# Point mutations in a minibinder against peptide chain release factor 2

The target was peptide chain release factor 2 from Eubacteriales.

Target sequence: MSSNENIKELLKTMLSIKKEMEILENSIKGATKLDDLDYVETDFEDLKDQILILEEELEELSETTEEEFKALKIYQEPISCDTYGLGPWQ

Starting binder: PSALARSVISLRRLRRRHERMLREGGRPFSREELWEILDVIARALRAIILAFQRDPEANLEEGKEAIENAREILRLYLEIMEAARRRAA

Predicted starting complex, target first:
Amino acid sequence: MSSNENIKELLKTMLSIKKEMEILENSIKGATKLDDLDYVETDFEDLKDQILILEEELEELSETTEEEFKALKIYQEPISCDTYGLGPWQ
Amino acid sequence: PSALARSVISLRRLRRRHERMLREGGRPFSREELWEILDVIARALRAIILAFQRDPEANLEEGKEAIENAREILRLYLEIMEAARRRAA
Repeated sequence: MSSNENIKELLKTMLSIKKEMEILENSIKGATKLDDLDYVETDFEDLKDQILILEEELEELSETTEEEFKALKIYQEPISCDTYGLGPWQ
Repeated sequence: PSALARSVISLRRLRRRHERMLREGGRPFSREELWEILDVIARALRAIILAFQRDPEANLEEGKEAIENAREILRLYLEIMEAARRRAA
């Protein structure tokens, strides 16, 4: 797996996590009865599964050669345009 | 400390809170506590992105610790909720 493909997978996973966190925020906001915990639990379980995927991708990256780390450091597309657009996280 | 190091400290604190809550038999989370889980994890992800933009090799192990703690925080949350349901039954 090339370092460019590892970076692409990390970006894709982080974008998915951002979307899942938005879903979870909406579920919390919409819970006028906090005793509706089952909906929130499901969203948190989905978030946990996405975090697990990110953890696995980081393990693959840690097995990357030094040349691939240099490519990662030099070639980075900004994730920030949508990541920092998560208004509730400011 | 760096933003990533600060995030690891916050994640460890939250993980320890969840471990304590589970030992005490579990209880439902407040809306504020649910928001805190999201806030701490979102800040950690941002800190990892910024750290990797500067020097991914130097920050990889701390980034891995941050993510492991985030996963454990969520796993423990689910266990706490299951325990809380058993107490209510």

All structures and binding outcomes here were computed, and none were measured.

## Mutant 1: L74W

Leu74, on binder helix 3, sat against the target's Phe44, Leu47 and Lys48. With L74W, the binder was predicted to be much looser than the starting design, which served as the template. The mutant could not be placed reliably, so its contacts were unknown. The indole may have been too bulky for this site.

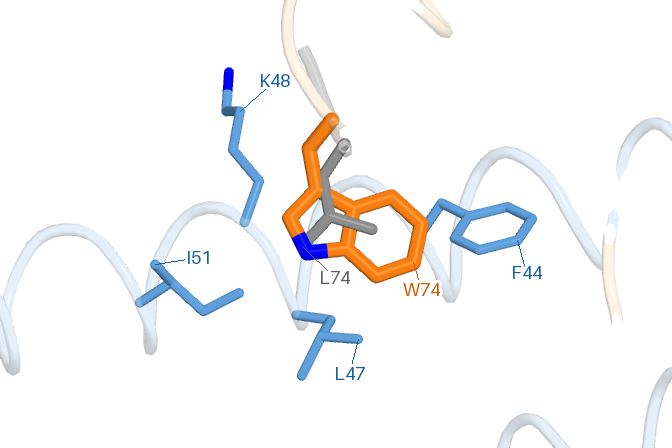
L74W near target Phe44, Leu47, Lys48 and Ile51, with the old side chain gray, the new one orange and target residues blue. Dashes in these pictures mark polar contacts in a single prediction; the description keeps to bonds found in a majority of the models.

## Mutant 2: L74K

L74K put a charge where the same leucine had met target Phe44, Leu47 and Lys48. Predicted affinity was far below the template's. No trustworthy pose emerged, but burying an amine among hydrophobic residues, next to a target lysine, was probably costly.

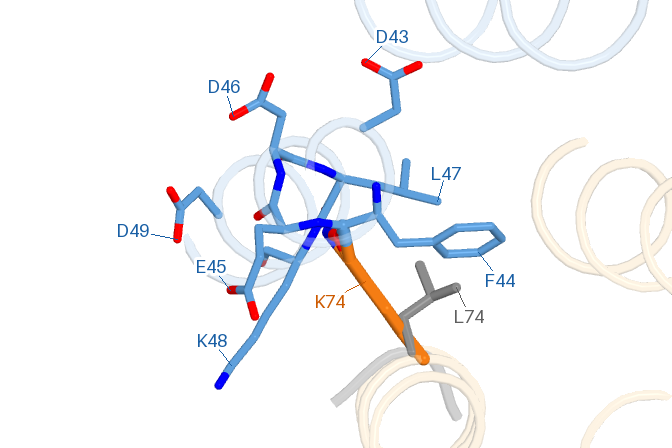
L74K near target Phe44, Leu47 and Lys48.

## Mutant 3: I49R

I49R replaced an isoleucine on binder helix 2 that touched target Met14 and Ile79. The mutant was expected to bind less avidly than the template. Its placement was uncertain, though a long, charged side chain plausibly suited these nonpolar neighbors poorly.

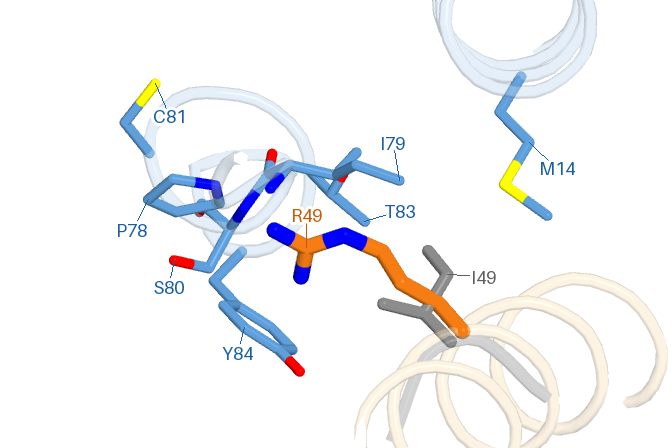
I49R laid onto the earlier design's pose, near target Met14 and Ile79.

## Mutant 4: L74M

L74M swapped the leucine facing target Phe44, Leu47 and Lys48 for methionine. Modelled binding deteriorated against the template, though less than with tryptophan or lysine. Again there was no dependable pose. Together, these substitutions suggested that the site needed leucine's compact, branched shape as well as its hydrophobicity.

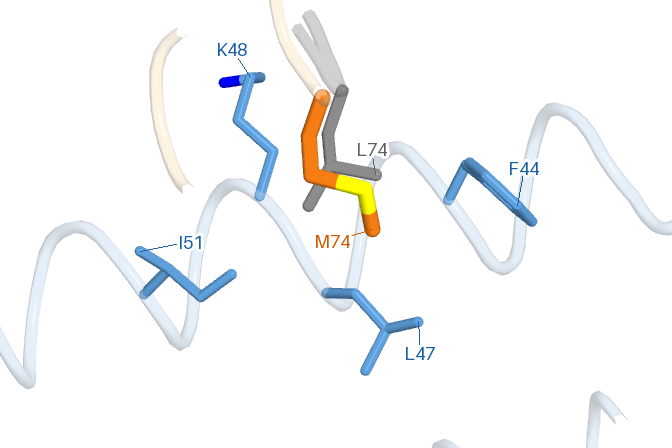
L74M near target Phe44, Leu47, Lys48 and Ile51.

## Mutant 5: E57D

Glu57, early in binder helix 3, rested on target Phe69, close to the like charge of target Glu66. E57D shortened it, and the interaction was predicted to weaken relative to the template. Without a reliable pose, the cause stayed open. Aspartate's lower helix propensity was one possibility.

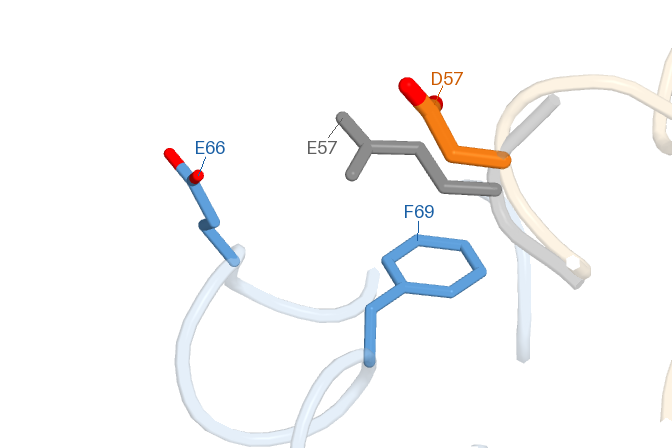
E57D laid onto the earlier design's pose, near target Glu66 and Phe69.

## Mutant 6: E68R

E68R reversed the charge of a residue on binder helix 3 that only grazed target Glu55. In the predictions, this mutant performed far better than the template.

Arg68 lay against target Glu55 and formed a salt bridge with target Glu59. Elsewhere, binder Pro56 gained contact with target Ile7, and binder Lys64 hydrogen-bonded to target Ser62. The likely explanation was that an acid facing an acidic patch had given way to a complementary charge with enough reach to pair. E68R became the template.

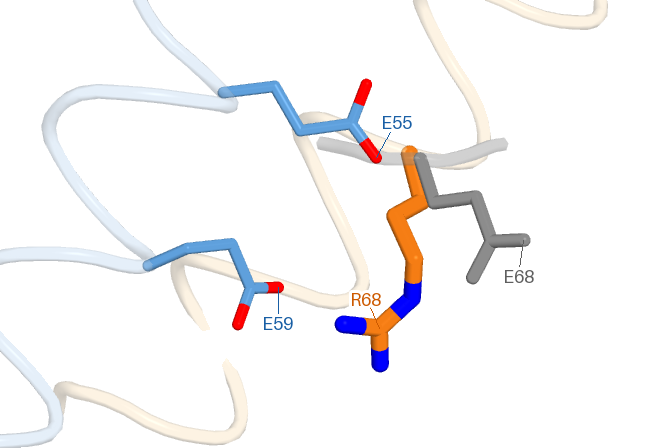
E68R near target Glu55 and Glu59.

## Mutant 7: I41F

Ile41, on binder helix 2, touched target Met21. Adding I41F gave a looser predicted binder than the E68R template. The ring kept target Met21 and reached Leu47, but binder Ile37, Ile48 and Ile49 lost contact with target Phe44, Met14 and Leu11, respectively. The extra bulk seemed to buy local contact at the expense of packing along the helix.

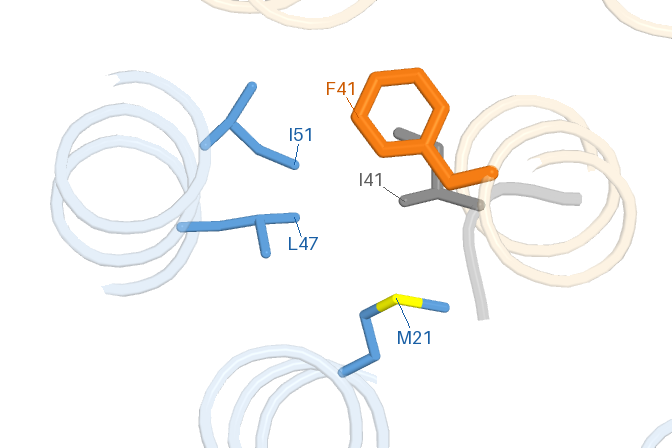
I41F near target Met21, Leu47 and Ile51.

## Mutant 8: E57D

E57D was next applied to the E68R template, where Glu57 still lay on target Phe69 near Glu66. Computed affinity was lower than the template's.

Asp57 hardly reached target Phe69, and binder Ile49, Pro56 and Leu60 came away from target Leu11, Ile7 and Leu61. New packing of binder Leu34 on target Leu37 and binder Gln53 on target Gln76 apparently did not compensate. Aspartate may have unsettled the start of helix 3.

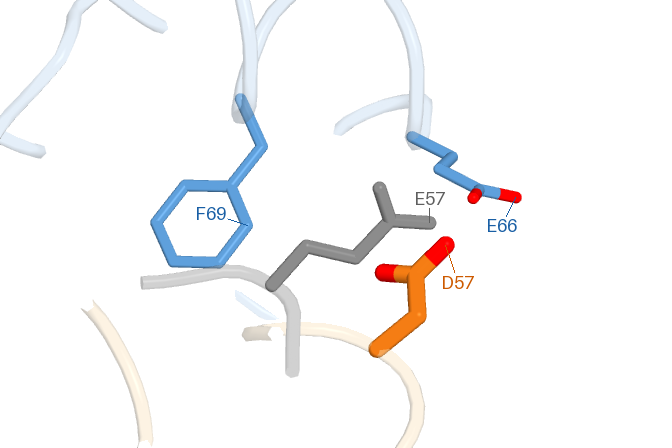
E57D near target Glu66 and Phe69.

## Mutant 9: L38F

L38F enlarged a residue on binder helix 2 that nestled among target Met21, Leu24, Glu25 and Phe44. The mutant was predicted to bind much less avidly than the template.

Phe38 kept the other neighbors but lost target Phe44. Binder Arg31 gained a hydrogen bond to the backbone of target Ile28, while binder Ile49 and Pro56 lost target Leu11 and Ile7. Leucine probably fitted between the target helices in a way the rigid ring could not.

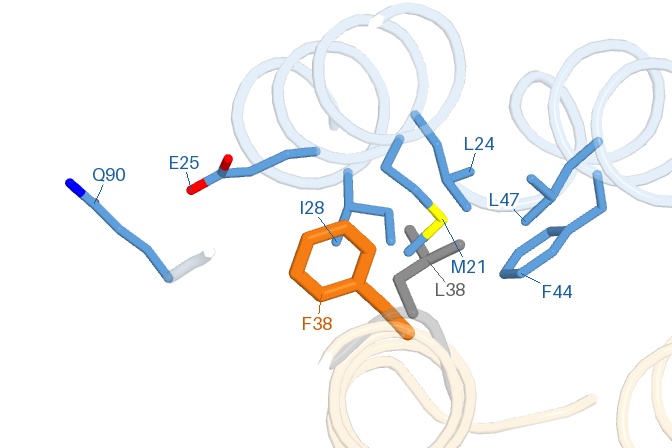
L38F near target Met21, Leu24, Glu25 and Phe44.

## Mutant 10: R85H

R85H changed an arginine near the end of binder helix 3 that formed a salt bridge with target Glu41. Predicted binding fell sharply from the template's level.

His85 offered target Glu41 only a hydrogen bond. Farther off, binder Arg68 lost target Glu55 and Glu59, and binder Leu60 lost target Leu61. A shorter, mostly neutral side chain likely anchored this end poorly and let the helix shift.

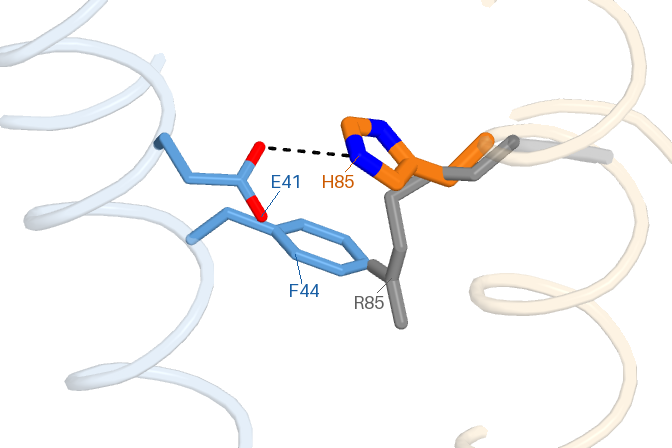
R85H near target Glu41 and Phe44, with the old binder laid onto the new pose.

## Mutant 11: R46D

Arg46, on binder helix 2, just brushed target Lys18. With R46D, the interaction was predicted to strengthen over the template's. Asp46 packed against that lysine and formed a salt bridge with it, so the gain probably came from turning repulsion into attraction. The mutation was carried forward, making E68R/R46D the template.

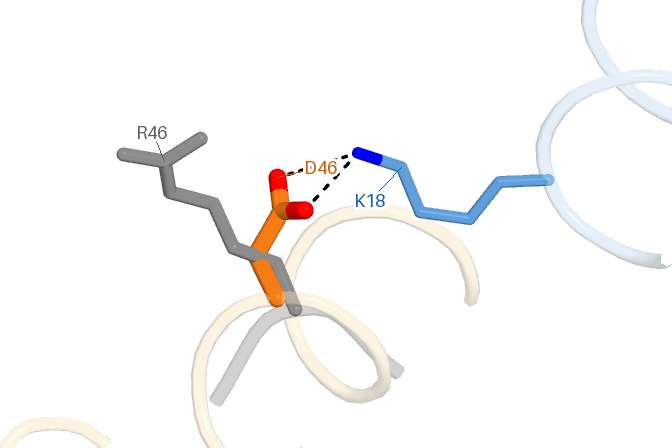
R46D near target Lys18.

## Mutant 12: L60N

L60N put a small polar residue on binder helix 3, where leucine had leaned on target Leu61 and Ser62. The modelled mutant performed far worse than the template.

Asn60 held no consistent contact with the target. Binder Pro56 lost target Ile7, and binder Lys64 lost its salt bridge to target Glu59. Binder Phe52 moved from target Met14 to Leu10 and Leu61, and binder Leu34 picked up target Val40. Removing a hydrophobic support seemed to have rearranged the surrounding interface.

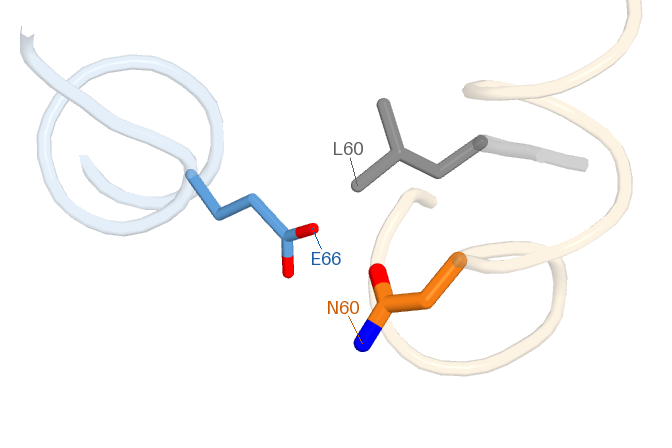
L60N with target Glu66, the old binder laid onto the new pose.

## Mutant 13: E57A

In this template, binder Glu57 only skimmed target Thr65. E57A produced a binder predicted to be about as tight as the template, which was retained. Ala57 made no lasting target contact. The glutamate therefore looked dispensable here, and the earlier losses may have reflected aspartate's own drawbacks, since alanine and glutamate both suit helices.

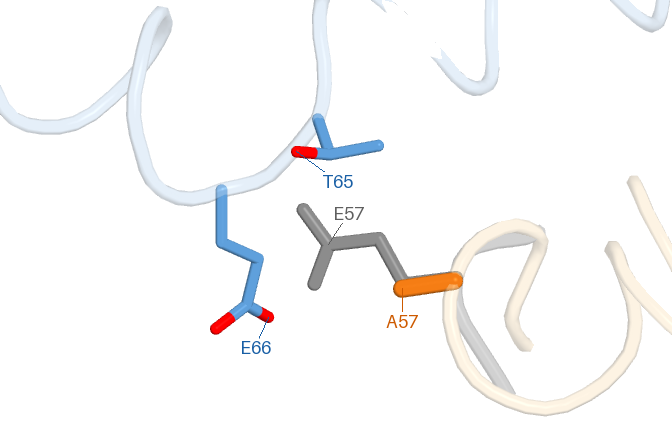
E57A near target Thr65 and Glu66.

## Mutant 14: Q53I

Q53I made the end of binder helix 2 more hydrophobic, where Gln53 had marginal contact with target Leu11. Computed affinity was essentially unchanged, and the template stayed. Ile53 only brushed target Leu11 and Leu86, so it probably buried too little surface to matter.

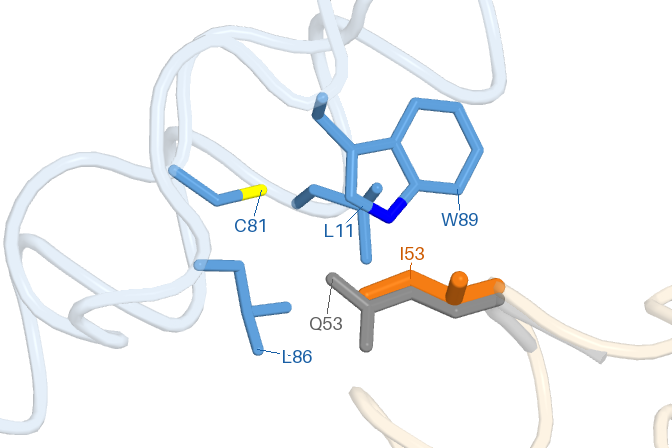
Q53I near target Leu11 and Leu86, with the old binder laid onto the new pose.

## Mutant 15: L45F

Leu45, on binder helix 2, lay against target Met14, Ile17 and Lys18. The L45F mutant was expected to bind about as well as the template and was not carried forward.

Phe45 kept target Met14 and Ile17, left Lys18, and reached Met21, Ile51 and Leu54. Among other shifts, binder Arg68 lost its salt bridge to target Glu59, binder Ile67 lost target Leu58, and binder Asp39 approached the like-charged target Glu25. There appeared to be room for a ring, but costs elsewhere may have cancelled the added packing.

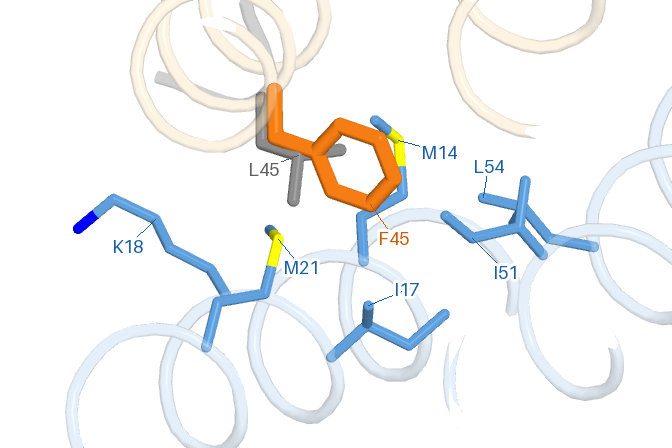
L45F near target Met14, Ile17, Lys18, Met21, Ile51 and Leu54.

## Mutant 16: M81R

M81R added a positive charge on binder helix 3, where methionine had rested on target Glu41. Predicted binding held steady, so the template was kept. Arg81 formed salt bridges with target Asp38 and Glu41, while binder Tyr77 lost contact with that glutamate. The new pairing may have added little because ion pairs carry a desolvation cost and binder Arg85 already engaged target Glu41.

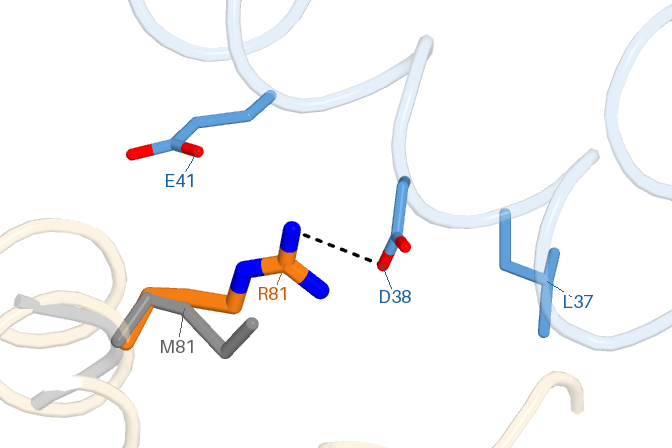
M81R near target Leu37, Asp38 and Glu41.

## Mutant 17: I49R

I49R was applied to the E68R/R46D template, where Ile49 touched target Leu11, Met14 and Leu15. The interaction was predicted to weaken. Arg49 kept the leucines but lost target Met14, as did binder Leu45, and binder Arg68 lost its salt bridge to target Glu59. Arginine's aliphatic stem could apparently replace only part of isoleucine's packing, and its charge found no partner.

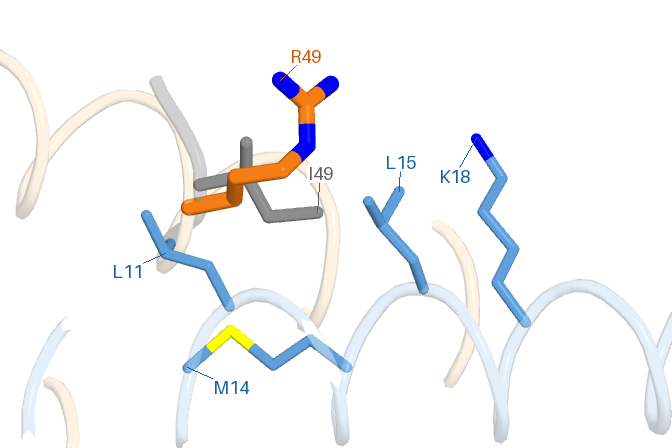
I49R near target Leu11, Met14, Leu15 and Lys18.

## What this target wants from a binder

The best design was E68R/R46D, predicted to bind far better than the start, with a confidently modelled interface.

Final sequence: PSALARSVISLRRLRRRHERMLREGGRPFSREELWEILDVIARALDAIILAFQRDPEANLEEGKEAIRNAREILRLYLEIMEAARRRAA

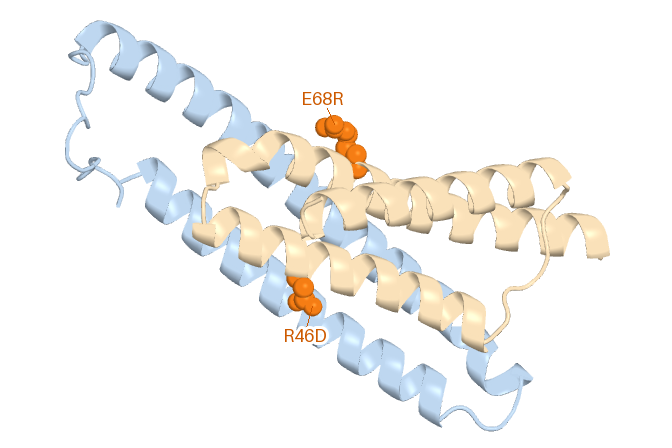
The final complex, with the target pale blue, the binder pale orange and the E68R/R46D side chains as orange spheres.

The predictions favored a closely fitted hydrophobic face on binder helices 2 and 3. Leu38 and Leu74 packed around target Phe44, Ile41 met target Met21, Ile49 covered target Leu11, Met14 and Leu15, and Leu60 rested on target Leu61. At each of these binder positions, the branched aliphatic residue beat every replacement tried.

Around that core, they favored complementary charges: Arg68 by target Glu55 and Glu59, Asp46 by target Lys18, and Arg85 by target Glu41. Binder Lys64 and Arg71 also paired with the acidic patch, though neither was varied. A further cation at binder position 81 brought no predicted gain, nor did Ala57 or Ile53 at the edge.

The binder changes they disfavored were aromatic bulk at 38, 41 or 74, positive charge at 49 or 74, methionine at 74, asparagine at 60, aspartate at 57 and histidine at 85. Position 45 tolerated a ring without benefit. Overall, they rewarded fixing mismatched charges while leaving the core packing intact.